# Fitting a nanobody to a LytR/AlgR family response regulator

This site asked a binder to cover hydrophobic helical side chains while satisfying the charges and backbone groups beside them. The target was a DNA-binding LytR/AlgR family response regulator from an unclassified Paenibacillus, possibly a single domain of it. All structures were modeled, so every binding effect here is a prediction rather than a measurement.

Target sequence: MGESERIVFPVLRKDGHSFSVDYVALEDIEFFEFIDNRVWAFTPNGKFQMLHTITDYAHLDGFAQTDRPFVVNQSRVVAFDPTWSQVLFKNKSRANVSGNLAKMLRSWLNHLPKV

Starting nanobody, numbered sequentially along the chain: QVQLVESGGGSVQAGGSLRLSCAASGNFLGVFWRGWFRQAPGKEREGVAALNAVDGTTYYADSVKGRFTVSLDNAKNTVYLQMNSLKPEDTALYYCAASKGLDLSDPLSPSEYVYWGQGTQVTVSA

The predicted pose of the binder on its target:
């Protein structure tokens, strides 16, 4: 039984002309975003290129896909901006919520502070 | 943690109808897919019907098209499988399932689904 379960993900780190695998903890990730054919995990300390698809990360407990390119960590969202349809994180980063998914996520979004 | 509980199974004569229910509870954030699967003794679990809750799109196995209808009651967080014109070949343990994310490669594949109920038995006698 023991300790809190710490989930980590392999990420790519570029070392000159080669790549190595590093690890990012699940609890540090605010959201995943698909940009220019790559998936990135955004954390307060930077962004990291991930090894799997946005669809794979949408399956994580505590995460929800809010738009085709965005999968957000529910526990890290601090507010919702209804004007731009975005969720906000403590470090002021933002992730889009599509109109169709806002309907599906309405109960959660309604309980978030608004900006 | 999504919990799924099936009900409505039972025994019926061929040509009859049954309506299965799958009530869901727990954290549904990002759960956009609901599906029905079945497994007969000695066979692999197979997809029966699936529904995308975001746009209402439905999918059916060829063997049940025109006879089975999947639907969702958002207020009760319950998905239904209406089974009409039942055949002995429909005899199986029926499972409901749910999955997160917007897109599945194959909505009728068991491997696409992360949450599962315990199953409800459907028996169709000749």

Initially, binder Leu29 and Phe32 in CDR1, with Ala53 and Val54 in CDR2, covered a patch formed by target Leu101, Met104, Leu105 and Trp108. CDR3 reached the more polar surface around target His59, Gln65 and Arg68. Each design was built from the baseline, the best nanobody so far, and compared with it.

## The helical patch and its polar border

The predicted annotation for Leu29Ile/Phe32Val was strongly affinity-reducing. Binder Leu29 had rested against target Ala64, Gln74, Leu105 and Trp108, and binder Phe32 against target Leu101, Met104 and Leu105. The variant could not be placed reliably, and neither substitution could be blamed individually.

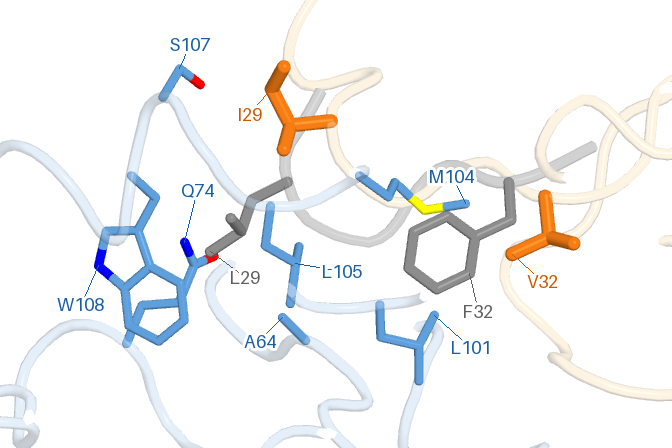
Leu29Ile/Phe32Val, with old side chains gray and new ones orange, beside target Leu101, Met104, Leu105 and Trp108 in blue. In every panel, a dashed line is a polar contact in that particular model; the discussion ignores those that don't recur across predictions.

For Gly30Ala/Leu102Phe, predicted binding deteriorated sharply. Binder Gly30 had only grazed the target, whereas binder Leu102 lay against target Gln65, Arg68 and Leu101, with a backbone hydrogen bond to that glutamine. Either enlargement might have caused crowding, but no dependable complex emerged.

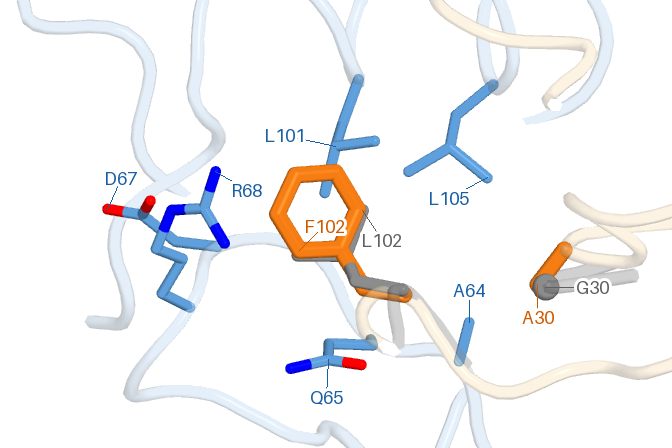
Gly30Ala/Leu102Phe near target Ala64, Gln65, Arg68 and Leu101.

The Ala53Asp/Asp103Asn design showed reduced binding in the prediction. Its placement was uncertain. Plausible costs were a new charge where binder Ala53 had touched target Met104, and loss of the salt bridge from binder Asp103 to target Arg68.

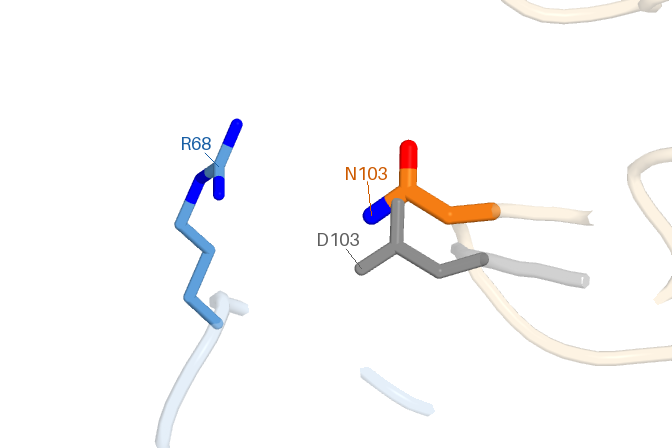
Asp103Asn beside target Arg68.

When Gly101Ser/Tyr115Phe was introduced, the computed verdict was improvement, and this design became the baseline. Binder Tyr115 had hydrogen-bonded to target Asp61; phenylalanine, lacking the hydroxyl, lay against target His59 instead. Binder Ser101, like the glycine, made only glancing contact. Binder Val114 also gained packing against target His59, and binder Lys100 against target Ala58. A closer fit along that helix may explain the gain, which belonged to the pair.

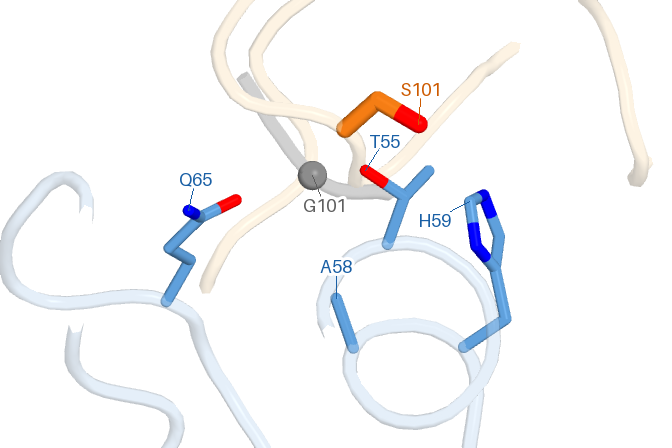
Gly101Ser near target Thr55, Ala58, His59 and Gln65.

Leu29Ile alone was annotated as roughly affinity-neutral in the model and was not kept. Isoleucine retained contact with target Gln74 and Trp108 but gave up Ala64 and Leu105, suggesting some latitude in hydrophobic shape.

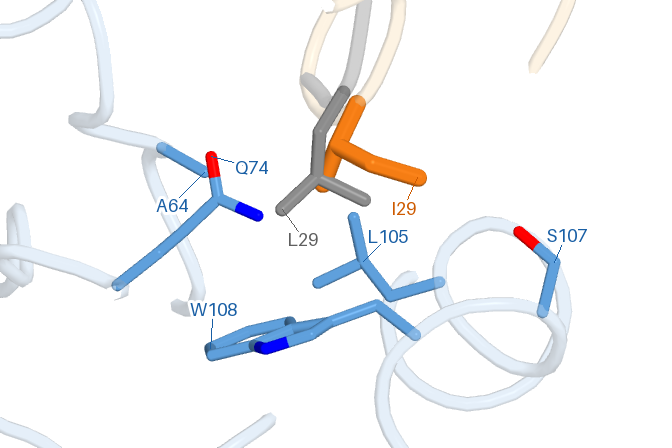
Leu29Ile among target Ala64, Gln74, Leu105 and Trp108.

## CDR3 and the neighboring loops

For Phe32Val/Leu102Glu, expected binding fell steeply. In the baseline, binder Phe32 touched target Gln65, Leu101 and Met104, sharing the first two with binder Leu102. No credible pose resulted. Glutamate might seem a partner for target Arg68, but it also brought charge to a nonpolar contact.

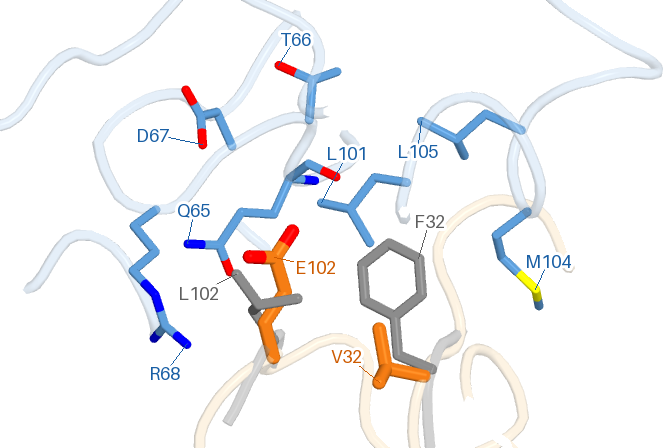
Phe32Val/Leu102Glu laid onto the baseline pose, near target Gln65, Arg68, Leu101 and Met104.

The Lys100Thr/Asp103Trp design showed greatly reduced modeled binding. Binder Lys100 had lain along target Ala58 and His59 and hydrogen-bonded to the backbone of target Leu60 and Phe63. The new arrangement was unresolved, but threonine probably lacked that reach, and tryptophan could not form the salt bridge to target Arg68.

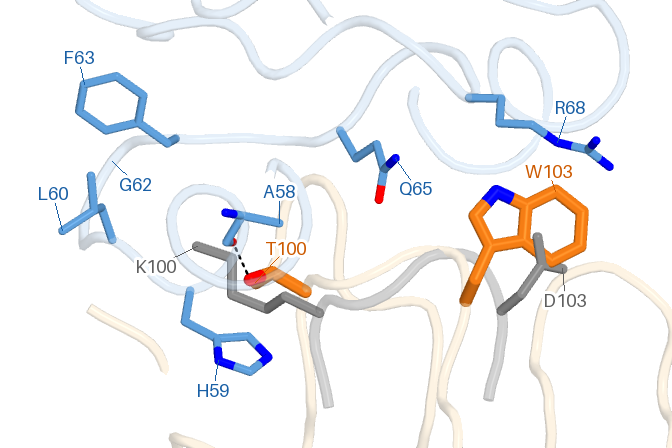
Lys100Thr/Asp103Trp with target His59, Leu60, Phe63 and Arg68.

With Val31Leu/Leu102Tyr, the predicted verdict was severe impairment. Binder residue 31 still only brushed target Met104, and Tyr102 kept the leucine's partners. However, binder Lys100 lost its hydrogen bond to target Leu60, and binder Asn27 switched its hydrogen bond from target Gln74 to Asp61. The added bulk may have displaced neighboring residues.

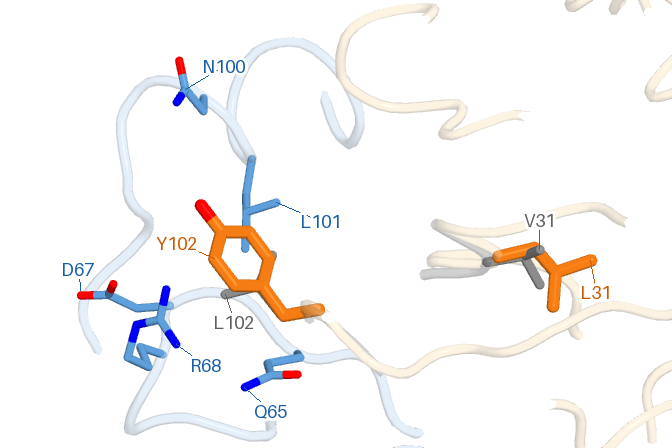
Val31Leu/Leu102Tyr with target Gln65, Arg68 and Leu101.

The computed annotation for Val54Leu/Leu102Asp was strongly affinity-reducing. Binder Val54 had contacted target Asn100 and Leu101. Short, charged aspartate was probably a poor replacement for binder Leu102, although the complex was uncertain and the two effects were not separated.

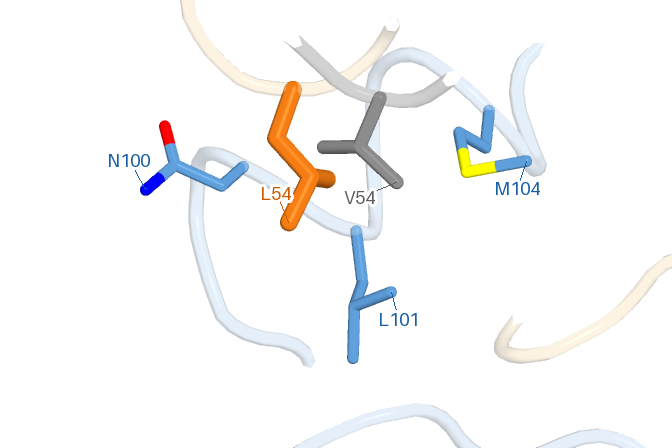
Val54Leu beside target Asn100, Leu101 and Met104.

## CDR2 and CDR1 along the target helix

For Ala53Phe, predicted binding persisted about unchanged, and the baseline kept alanine. Both side chains leaned on target Met104; the ring apparently had room but found no additional partner.

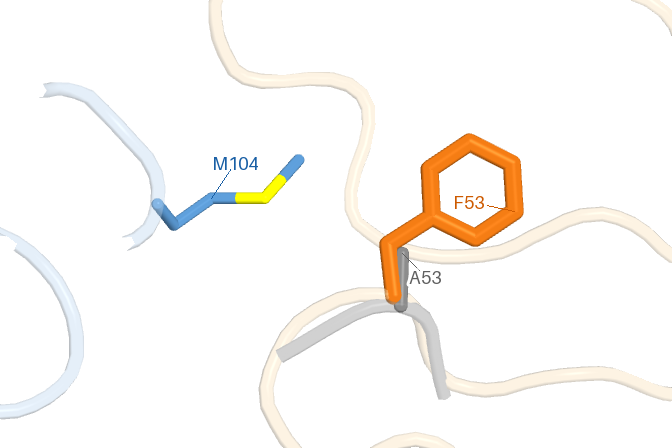
Ala53Phe beside target Met104.

The Asn27Asp/Leu29Ser design showed much weaker predicted binding. Binder Asn27 had hydrogen-bonded to target Gln74. With no trustworthy pose, two explanations remained open: aspartate might have been repelled by target Asp61, and small, polar serine might have left target Leu105 and Trp108 uncovered.

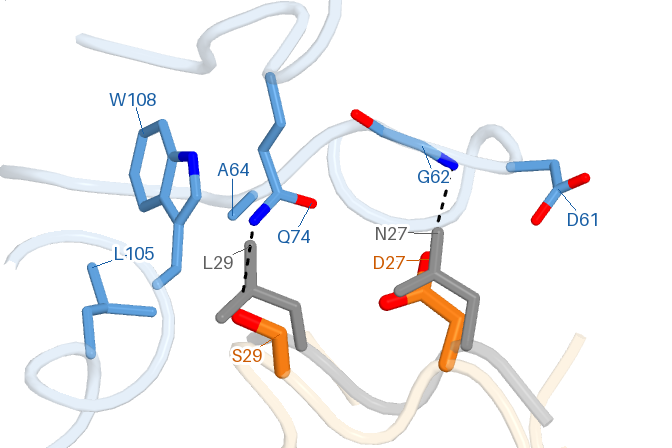
Asn27Asp/Leu29Ser near target Asp61, Gln74, Leu105 and Trp108.

## Around target His59 and Arg68

When Ser101Arg was introduced, the modeled verdict was severe impairment. Where serine had made little contact, arginine packed against target Thr55 and His59 and formed a salt bridge with target Asp56. These added contacts did not explain the loss; desolvating and ordering a long, charged side chain may have outweighed them.

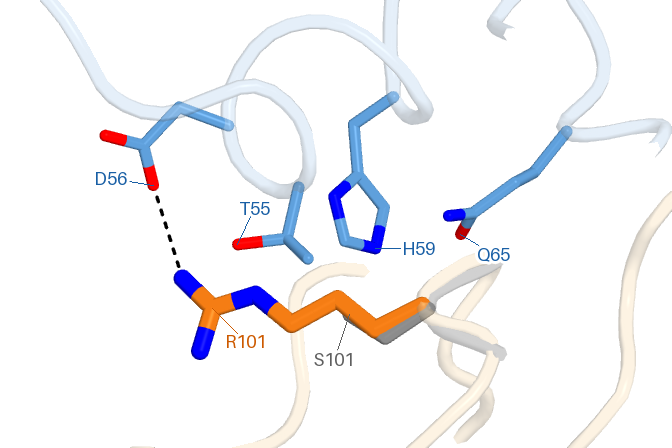
Ser101Arg with target Thr55, Asp56, His59 and Gln65.

Leu102Arg was annotated as strongly affinity-reducing in the prediction. No reliable complex was obtained, and here binder position 102 alone was responsible. Arginine plausibly disrupted leucine's packing while bringing positive charge toward target Arg68.

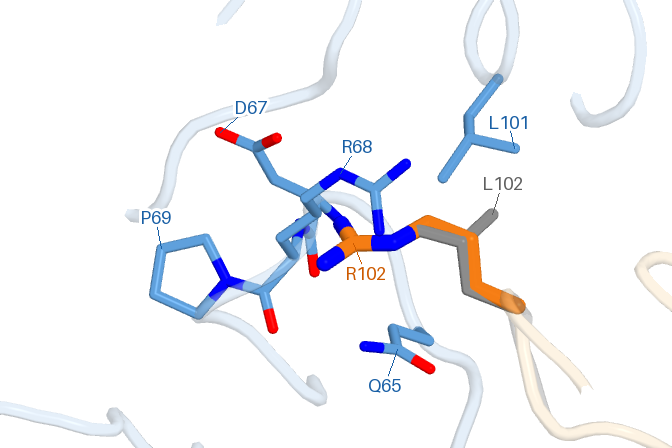
Leu102Arg laid onto the baseline pose, near target Gln65, Arg68 and Leu101.

For Val54Ile/Phe115Ser, computed binding deteriorated. Binder Ile54 kept target Leu101 and exchanged target Asn100 for Met104, while binder Ser115 lost the ring's contact with target His59. Binder Lys100 also lost its packing against target Ala58 and its backbone hydrogen bond to His59. A new hydrogen bond from binder Ser101 to that histidine apparently did not compensate.

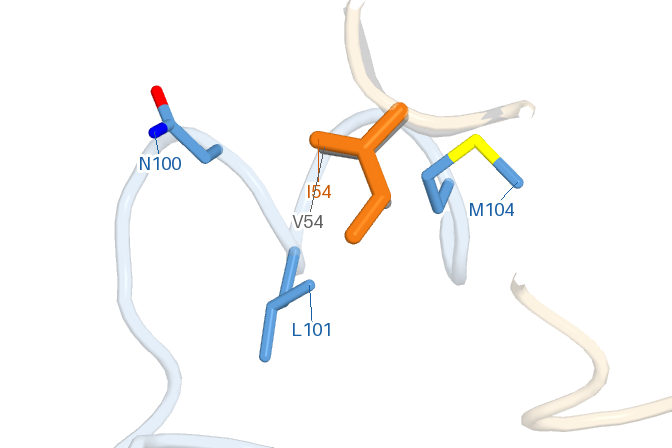
Val54Ile beside target Asn100, Leu101 and Met104.

## Around target Leu101 and Met104

The Val31Ile/Ala53Val design showed reduced predicted binding. Binder residue 31 still skimmed target Met104 and binder residue 53 still rested on it, so the contacts offered no explanation.

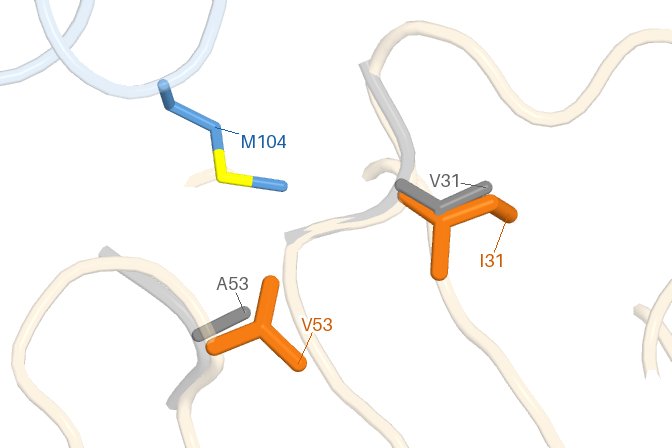
Val31Ile/Ala53Val beside target Met104.

With Val31Ile alone, the computed verdict was essentially no change, and the baseline stood. The faint contact with target Met104 remained, although binder Gln1 stopped packing against target Asp61. This implicated Ala53Val in the preceding loss, alone or in combination. Since phenylalanine was tolerated there, branching near the backbone was a likelier cause than size.

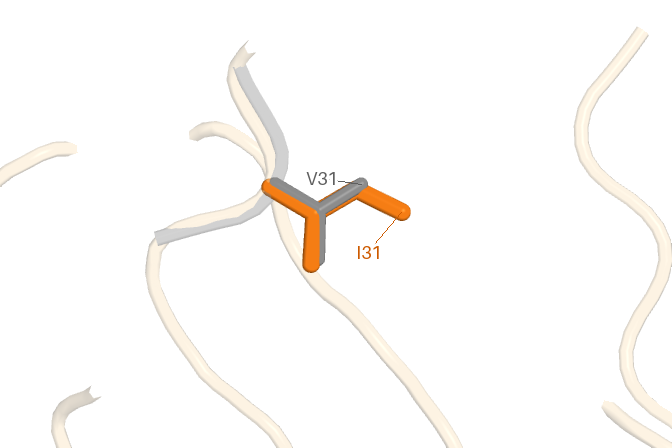
Val31Ile, with no target residue close enough to be drawn.

The predicted annotation for Leu102Pro was strongly affinity-reducing. Proline still touched target Gln65 and Leu101 but lost the packing against target Arg68 and the backbone hydrogen bond to Gln65. Binder Val54 also lost contact with target Leu101, and binder Lys100 its bond to target Leu60. Proline lacks an amide hydrogen and restricts the backbone, so it may have distorted CDR3.

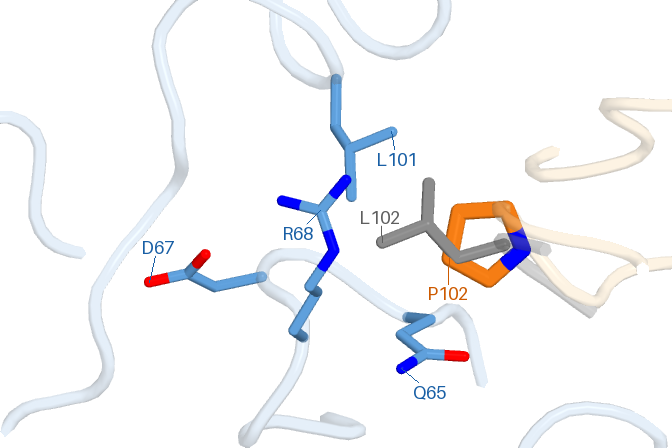
Leu102Pro among target Gln65, Arg68 and Leu101.

For Phe32Val alone, predicted binding improved, and the substitution was kept. Valine retained target Met104 while releasing Gln65 and Leu101, and binder Val54 also left target Leu101. Binder Asn27 moved its hydrogen bond from target Gln74 to Asp61 and gained packing against target Asp61 and Gly62. The smaller side chain may have let CDR1 settle more favorably. This result also pointed to glutamate as the liability in Phe32Val/Leu102Glu.

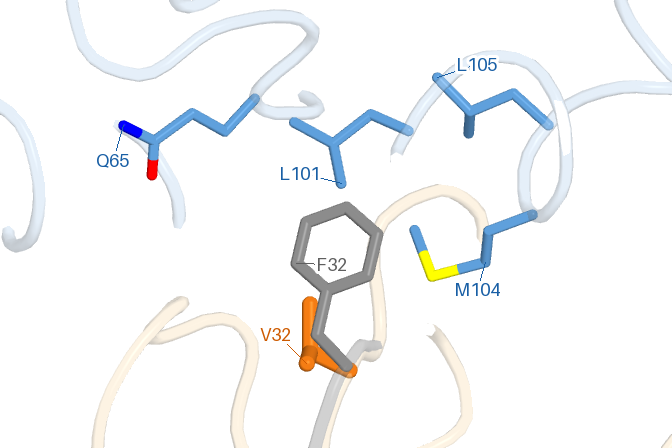
Phe32Val near target Gln65, Leu101, Met104 and Leu105.

## The interface as a whole

The best design was Phe32Val/Gly101Ser/Tyr115Phe, with a confidently modeled interface and far better predicted binding than the starting nanobody.

Final sequence: QVQLVESGGGSVQAGGSLRLSCAASGNFLGVVWRGWFRQAPGKEREGVAALNAVDGTTYYADSVKGRFTVSLDNAKNTVYLQMNSLKPEDTALYYCAASKSLDLSDPLSPSEYVFWGQGTQVTVSA

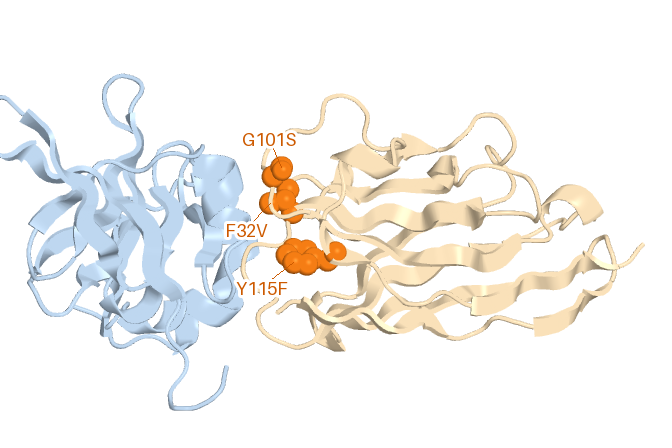
The final complex, with the target pale blue, the binder pale orange and side chains that differ from the start as orange spheres.

In binder CDR3, the predictions favored a long hydrogen-bond donor, Lys100, reaching the target backbone; an aliphatic Leu102 against target Gln65, Arg68 and Leu101; and an acidic Asp103 paired with target Arg68. Evidence was strongest for Leu102, although its backbone hydrogen bond was not among the final contacts: every design with a charged, aromatic or proline replacement fared far worse. Positions 100 and 103 were changed only alongside other substitutions. Near target His59, the favored binder combination was a small Ser101 with nonpolar Val114 and aromatic Phe115.

On the helical patch, the predictions favored leucine or isoleucine at binder position 29 against target Trp108, and compact binder Val32 and Val54 against target Met104, with polar Asn27 meeting target Asp61 nearby. Enlarging binder positions 31 and 53 brought no predicted gain.

The predictions argued against arginine at binder position 101 and, less directly, against serine at 29 or 115 and aspartate or valine at 53. They also called for checking combinations in context: Leu29Ile and Phe32Val were respectively neutral and favorable with Gly101Ser/Tyr115Phe present, yet together they sharply reduced predicted binding in the starting nanobody.